The starting design is a nanobody (VHH) modelled against a DNA primase from Intrasporangiaceae, possibly a single domain of the enzyme.

Target: MVSFRRRKDQTPTLPDDVRARLELGRGERILAAALAEGGTWVVVTMASLYAVPLAGEILARPWHLVDTGAWDHDTFTLTVTWVDGAPPQQWIFRDTMQVLVALRERVQASVVLMEELSFGPNRTARVVIRKSLADQSLHDQTVLGRGVRLDDPAVGAAVTDARARLREQVGLD

Starting design: QVQLVETGGGLVQPGGSLRLSCTASGFTSSKDILTWYRQAPGKQRELVAVISPDGSYINYTDSVRGRFTISRDNTKNMVYLQMNSLKPEDTAVYYCNVFFSDSWGQGTQVTVSS

Here is the predicted structure of the unmutated complex.
């Protein structure tokens, strides 16, 4: 694991009540945390991404279910997309570089293999083998770009072939 | 389309120094987070150093902290990596990139050989 934190206490201190609400298991370490506008704490751990709002349910996503992140420096907005296609999550931060670095590193660590397929201009799909960073289990995934439909026979065939190639390379089939 | 050209690699003895440079062509913004990555043979590409748009945040992977220095010149769209006290384990192809981008240049080979 790559660490970008100094030994001295440069990581923002997560409030004790927020830490308690996470109920992290023994050995799961917090790598970075930042307070977003609106009072949500965004927390990067070894195994998962968490968002802890002032009230309501905690968002928890293991790293292999996080597709990618994007940072807009003009608006101070982090956008996170999900492997399952749920609506993207956005947060606005004033001081989030440690979270950005940790998030990118964790997402990148979860990717074992990836193949991009093209079906025309701006019509792509990604077939990805990711690993759970908690238990090392492997997961094959397909992320469809705009206008790409799995029920199109050409798309379905190409995805099936790519998935088989990647699974063979990692020993899943 | 941003094209990234890394230069400054070479063969150097342990304890030596190299300075890597990266020139972006096409579109880059002084608002971009800039990075250096490296990829050793048989290993995944790893983040080495990161610098915020205004230079106020800089960070490094632990194995290079204290030996490598990232810097940027926004007037020239350049990012640099000064590498001191080089070790054989620093041998890799080094890449610069815009943070969160999946577009990669050719990289520049750094070889530290005893």
């Amino acid at each position: 694991m790559v660490s970008f934190r100094r030994r001295k206490d440069q990581t923002p201190t997560l409030p004790d009540d927020v830490r308690a609400r996470l109920e992290l298991g023994r050995g799961e370490r917090i790598l970075a945390a930042a307070l977003a506008e609106g009072g949500t704490w965004v927390v990067v751990t070894m195994a998962s991404l968490y968002a802890v709002p002032l009230a309501g349910e905690i968002l928890a996503r293991p790293w292999h279910l996080v597709d990618t992140g994007a940072w807009d420096h003009d608006t101070f907005t982090l956008t996170v997309t999900w492997v399952d296609g749920a609506p993207p999550q956005q947060w606005i931060f004033r001081d989030t570089m440690q979270v950005l670095v940790a998030l990118r590193e964790r997402v990148q660590a979860s990717v074992v293999l990836m193949e991009e397929l093209s079906f025309g201009p701006n019509r792509t799909a990604r077939v990805v083998i990711r690993k759970s960073l908690a238990d090392q289990s492997l997961h094959d995934q397909t992320v469809l770009g705009r206008g790409v439909r799995l029920d199109d026979p050409a798309v379905g065939a190409a995805v099936t072939d790519a998935r088989a190639r990647l699974r063979e390379q990692v020993g899943l089939d | 389309q941003v094209q990234l050209v890394e230069t400054g690699g070479g063969l150097v003895q342990p304890g030596g120094s190299l300075r890597l440079s990266c020139t972006a062509s096409g579109f880059t913004s002084s608002k971009d987070i800039l990075t250096w990555y490296r990829q050793a043979p048989g290993k995944q590409r790893e983040l080495v150093a990161v610098i915020s748009p205004d230079g106020s945040y800089i960070n490094y992977t632990d194995s290079v902290r204290g030996r490598f220095t990232i810097s940027r010149d926004n007037t020239k769209n350049m990012v640099y990596l000064q590498m001191n006290s080089l070790k054989p384990e620093d041998t890799a192809v080094y890449y610069c990139n815009v943070f969160f981008s999946d577009s990669w240049g050719q990289g520049t080979q750094v070889t530290v050989s005893s």

Numbering runs sequentially along each chain. The binder sits against the target helix spanning M97 to Q108. Its CDR3 and framework Y37 gather around target R104, CDR2 covers the helix's start, CDR1 reaches target W71 and D74, and framework residues meet the target's N-terminal stretch.

All structures and outcomes here come from computation, and none has been confirmed by experiment. Each mutant is compared with the reference, the best design so far, which at first is the starting design.

## Mutant 1

What does Y to I at binder position 57 do?

Prediction: The mutant ranks lower. In CDR2, Y57 lies against target M97 and Q98, whereas the isoleucine version has no reliable placement. A branched side chain may cover this helix surface less well than a flat ring.

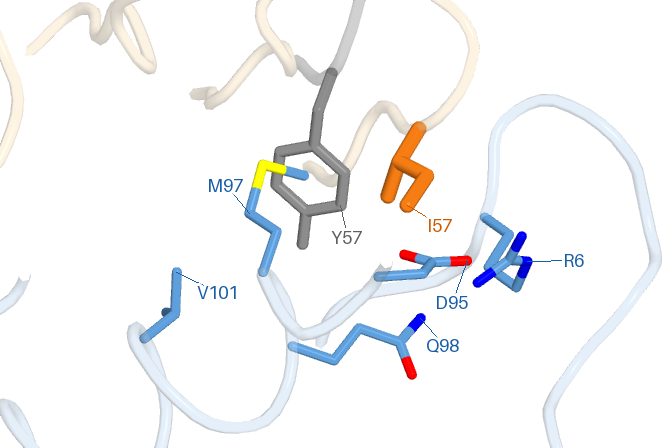
Y to I at position 57 near target M97 and Q98, with the old side chain gray, the new one orange and target residues blue. Each close-up shows one of several predicted models, with close polar atoms joined by dashes; the text follows the consensus of the predictions, so the two can differ.

## Mutant 2

How does Y to replace K at binder position 31 fare?

Prediction: K to Y is a predicted loss. K31, in CDR1, forms a salt bridge with D74 on a target loop. Tyrosine cannot supply the positive charge, which may be why the complex becomes uncertain.

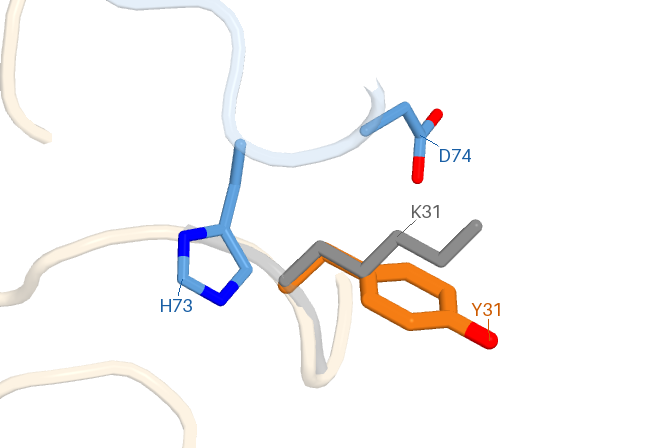
K to Y at position 31, overlaid on the earlier pose, with target H73 and D74.

## Mutant 3

What about K to M at binder position 31?

Prediction: A weaker binder is expected. Methionine is long and flexible like lysine but neutral, and no dependable pose emerges. Together with the tyrosine result, this suggests that charge pairing with target D74 matters.

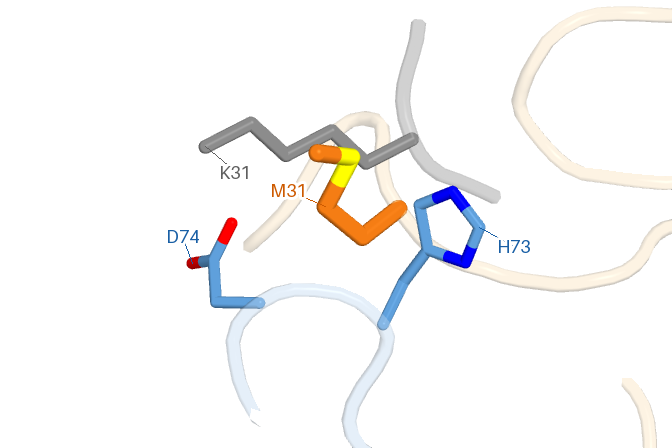
K to M at position 31, with target H73 and D74.

## Mutant 4

What follows from Y to R at binder position 57 with S to R at position 101?

Prediction: The pair ranks lower, and its docking is unresolved. One mutation removes the ring from target M97 and Q98. The other puts a positive charge in CDR3, where S101 hydrogen-bonds through the backbone with the likewise positive target R104. Either could be responsible.

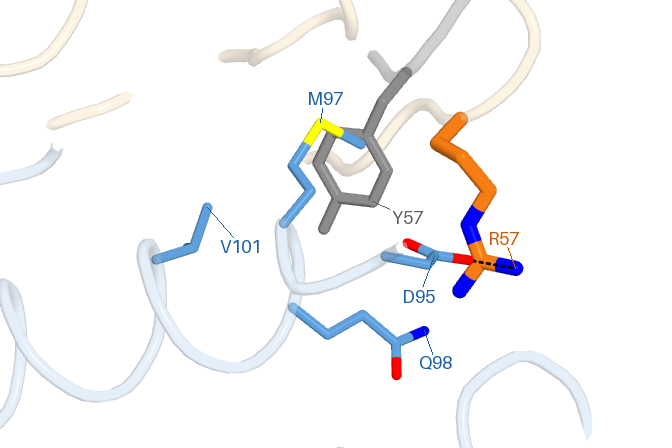
Y to R at position 57, with target D95, M97, Q98 and V101.

## Mutant 5

How does Y to V at binder position 57 compare?

Prediction: It ranks below the reference, with no trustworthy binding geometry. Valine is shorter still than isoleucine and probably cannot span target M97 and Q98 as tyrosine does.

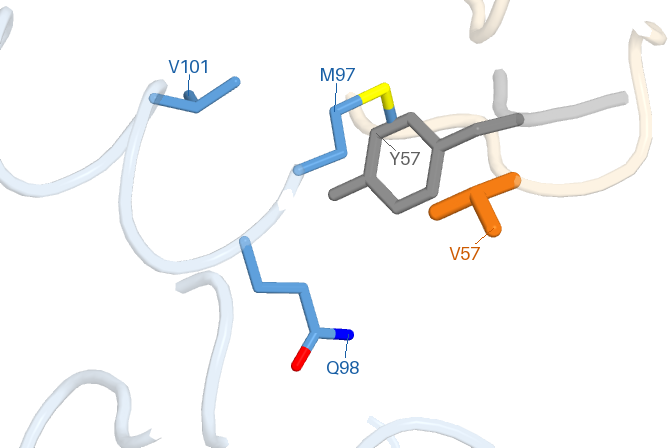
Y to V at position 57, with target M97, Q98 and V101.

## Mutant 6

What is the effect of Y to F at binder position 57?

Prediction: The result is a predicted loss, and the binder's position is in doubt. Phenylalanine keeps the ring and drops only the hydroxyl, so a ring alone seems insufficient. Tyrosine's packing against target M97 and Q98 does not explain why.

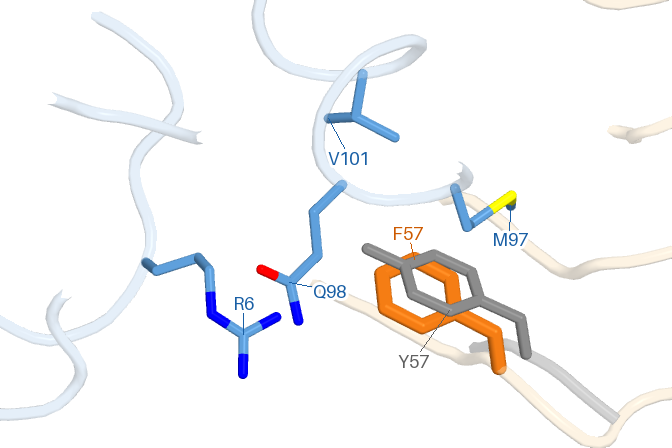
Y to F at position 57, with target R6, M97, Q98 and V101.

## Mutant 7

Where does Y to L at binder position 57 rank?

Prediction: Lower than the reference. Leucine could in principle suit target M97, yet the mutant finds no convincing fit. Hydrophobicity apparently cannot replace tyrosine's combination of ring and polar tip.

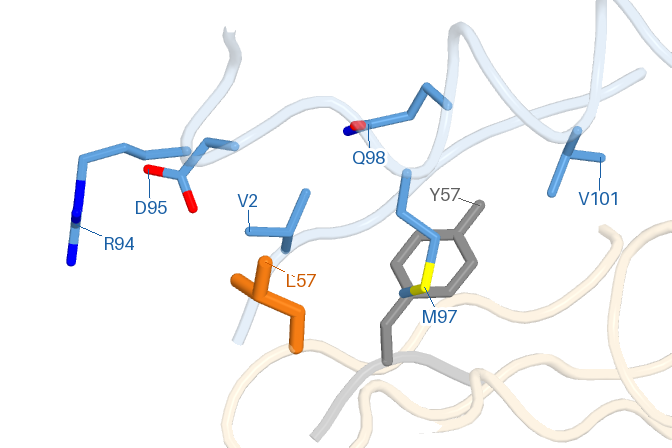
Y to L at position 57, with nearby target residues including M97 and Q98.

## Mutant 8

What comes of I to M at binder position 33 with F to Y at position 99?

Prediction: This mutant is expected to bind more weakly, and its pose is unreliable. I33, in CDR1, nestles against target W71 and M97, while F99, in CDR3, rests on target L100 and R104. Added flexibility at 33 or a hydroxyl at 99 could disturb this largely nonpolar packing, but neither is tested alone.

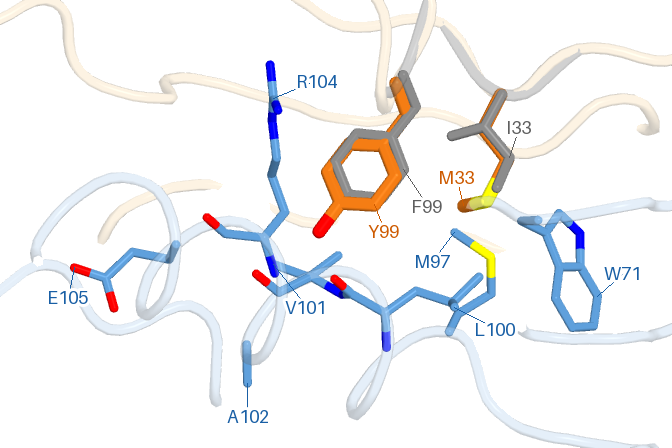
I to M at position 33 and F to Y at 99, overlaid on the earlier pose, with target residues including W71, M97, L100 and R104.

## Mutant 9

How does I to T at binder position 33 turn out?

Prediction: It ranks lower and lacks a well-defined placement. Threonine retains isoleucine's branching but is smaller and polar, probably a poor match for the greasy surfaces of target W71 and M97.

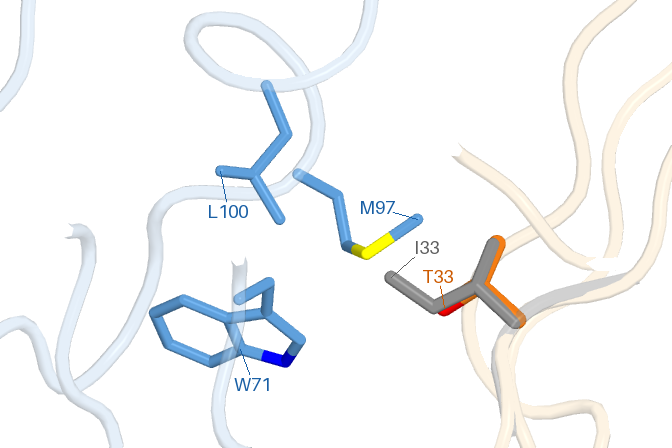
I to T at position 33, overlaid on the earlier pose, with target W71, M97 and L100.

## Mutant 10

What happens with K to S at binder position 31 and F to V at position 99?

Prediction: Together they give a predicted loss and an uncertain complex. Serine gives up the charge facing target D74, and valine offers less surface to target L100 and R104. Earlier mutants make position 31 a suspect, but the two effects cannot be separated.

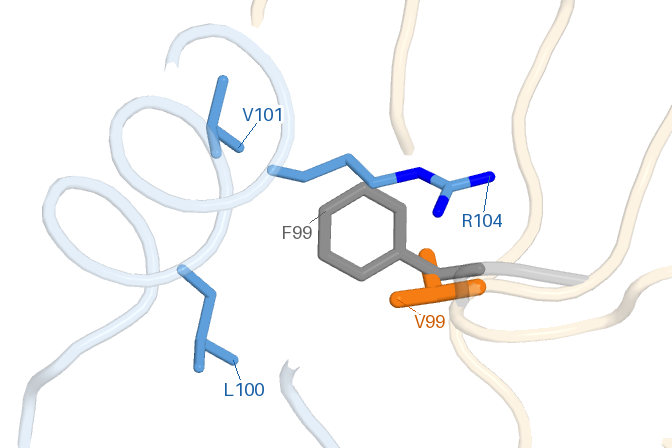
F to V at position 99, overlaid on the earlier pose, with target L100, V101 and R104.

## Mutant 11

What does P to S at binder position 53 bring?

Prediction: The design ranks lower, without a settled pose. P53 touches target H73 and restricts the CDR2 backbone. Serine may cost both that ring contact and some of the loop's rigidity.

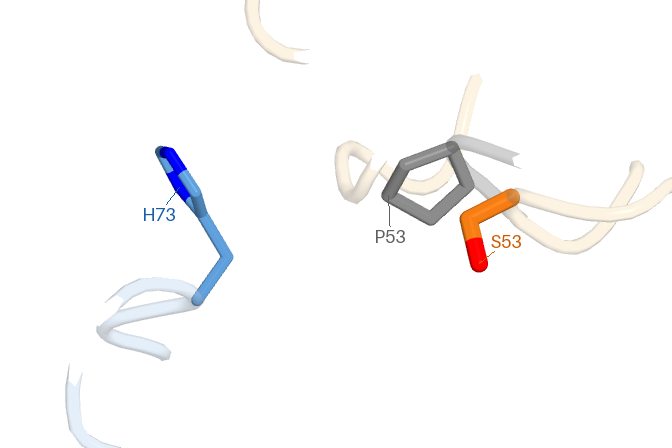
P to S at position 53, with target H73.

## Mutant 12

How do Y to Q at binder position 57 and D to A at position 102 fare together?

Prediction: Weaker binding is expected, and the docking is doubtful. Glutamine offers polarity without a ring to target M97 and Q98, while alanine removes the CDR3 salt bridge to target R104. Since other substitutions at 57 lose by themselves, this says little about the bridge.

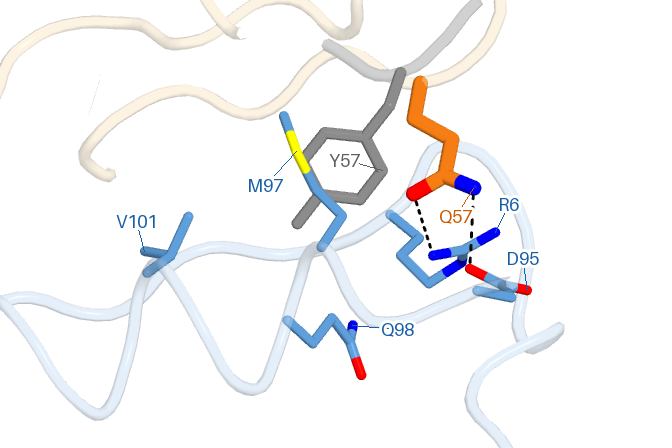
Y to Q at position 57, with target residues including M97 and Q98.

## Mutant 13

What results from S to G at binder position 52?

Prediction: A predicted loss. S52, in CDR2, sits against target M97, and the glycine mutant cannot be placed with confidence. Removing the side chain may leave a gap or loosen the loop.

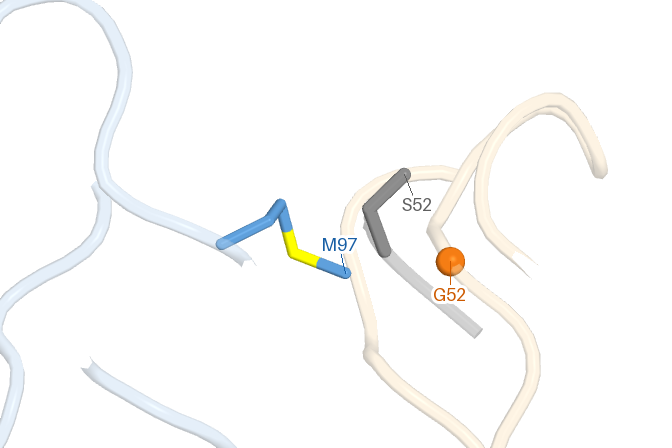
S to G at position 52, with target M97.

## Mutant 14

How does I to R at binder position 33 perform?

Prediction: Arginine ranks lower and yields no credible pose. A long, charged side chain is probably hard to accommodate where isoleucine meets target W71 and M97.

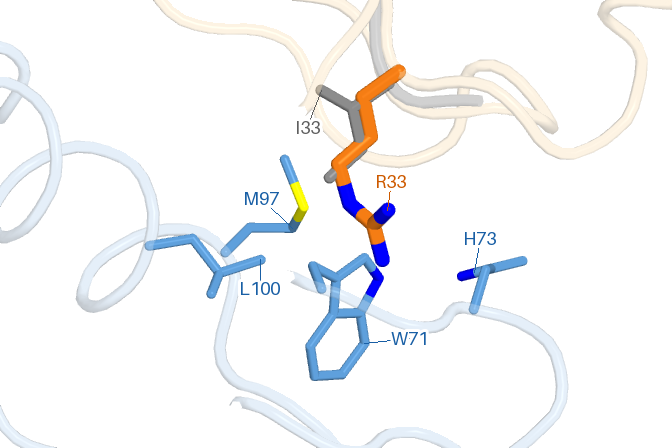
I to R at position 33, overlaid on the earlier pose, with target W71, H73, M97 and L100.

## Mutant 15

What about I to L at binder position 33 with S to K at position 52?

Prediction: The combination is expected to be a weaker binder, with its position unresolved. Both original residues touch target M97. Leucine alters the branching and lysine adds bulk and charge, so either might spoil that shared patch.

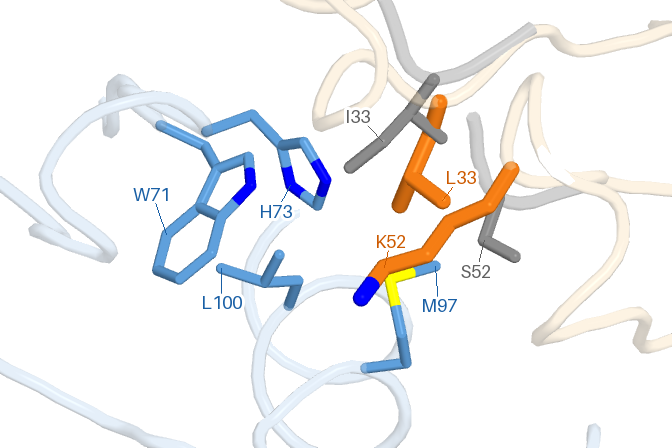
I to L at position 33 and S to K at 52, overlaid on the earlier pose, with target W71, H73, M97 and L100.

## Mutant 16

What does D to W at binder position 102 do?

Prediction: The mutant ranks far higher and becomes the reference. The salt bridge from D102 to target R104 disappears, and tryptophan instead lies against target V111, M114, R126 and V128. Its broad ring suits these nonpolar side chains and the arginine's long stem. Burying that surface appears to be worth much more than the ion pair.

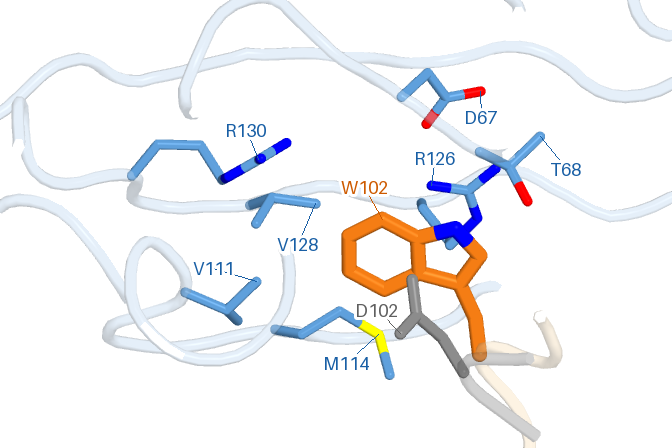
D to W at position 102, with the old binder overlaid on the new pose and target residues including V111, M114, R126 and V128.

## Mutant 17

How does N to A at binder position 59 compare with the reference?

Prediction: It is a predicted gain, and A59 is carried forward alongside W102. In CDR2, N59 touches target F4, whereas alanine has no consistent contact in this mutant. Elsewhere, binder F100 now meets target D67 and binder W102 hydrogen-bonds to that residue's backbone, while binder Y37 loses its hydrogen bond and packing with target Q108. The smaller residue may let the binder settle differently, though the local contacts do not explain the gain.

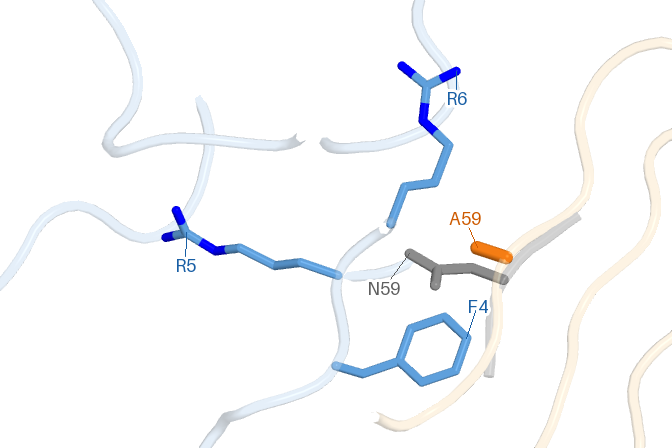
N to A at position 59, with target F4, R5 and R6.

## Mutant 18

What follows from S to E at binder position 56 with F to L at position 99?

Prediction: A stronger binder is expected, and both mutations are kept. In CDR2, S56 has no lasting contact, and E56 only grazes target R6, although their charges are complementary. In the reference, binder F99 reaches target G69, A70, W71, L78, L100 and R104, with a backbone hydrogen bond to the last. Leucine keeps only the packing on L100 and R104.

Meanwhile, binder F100 moves from target D67 and T68 to A70 and L100, binder I33 loses target L100, and binder R45 gains a backbone hydrogen bond with target Q108. Leucine may make room for the neighboring ring, but neither mutation can be credited alone.

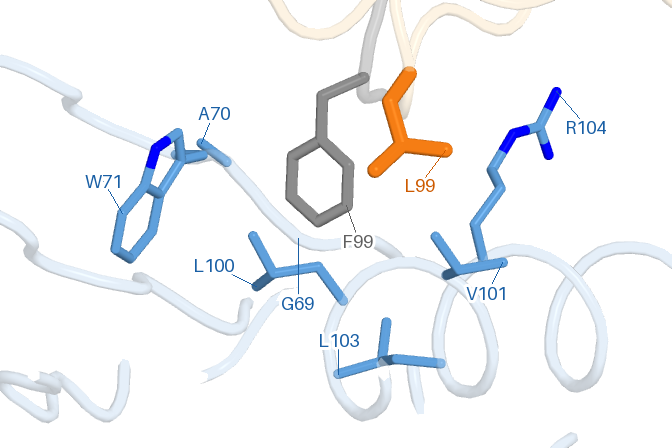
F to L at position 99, with target residues including A70, W71, L100 and R104.

## What the predictions favor

The best design overall carries E56, A59, L99 and W102. It ranks far higher than the start and has a confidently modelled interface.

Final design: QVQLVETGGGLVQPGGSLRLSCTASGFTSSKDILTWYRQAPGKQRELVAVISPDGEYIAYTDSVRGRFTISRDNTKNMVYLQMNSLKPEDTAVYYCNVLFSWSWGQGTQVTVSS

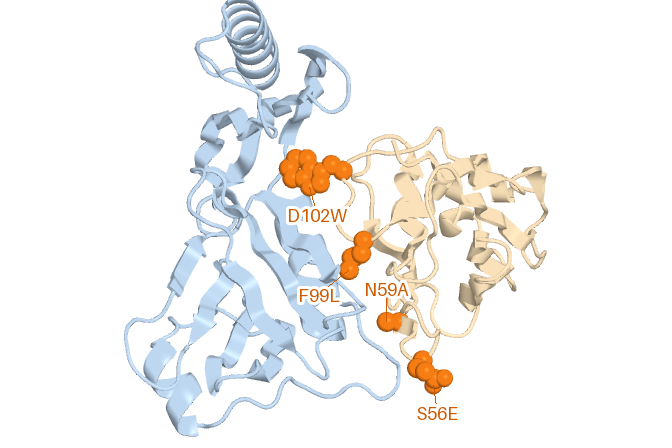
The whole final complex, with the target pale blue, the binder pale orange and side chains that differ from the start as orange spheres.

The predictions favor a CDR3 that covers nonpolar surface between the target's helix and strands. The clearest gain comes from tryptophan at binder position 102, which in the final model lies against target V107, V111 and R126 and hydrogen-bonds to T68. Beside it, binder L99 and F100 pack around target L100 and R104, while binder Y37 and S101 hydrogen-bond with R104. Leucine at 99 is supported only together with E56.

In CDR1, the predictions favor lysine at 31 for target D74 and isoleucine at 33 for target W71 and M97. In CDR2, they favor serine at 52, proline at 53 and tyrosine at 57. The final model shows binder Y57 hydrogen-bonding to target D9, a possible role for its hydroxyl. Small alanine suits position 59, where it ends up against target F4, R5 and R6.

The changes to avoid, judged on the starting design, are removing the charge at 31, putting polar or charged residues at 33, loosening CDR2 at 52 or 53, and replacing Y57, even with phenylalanine.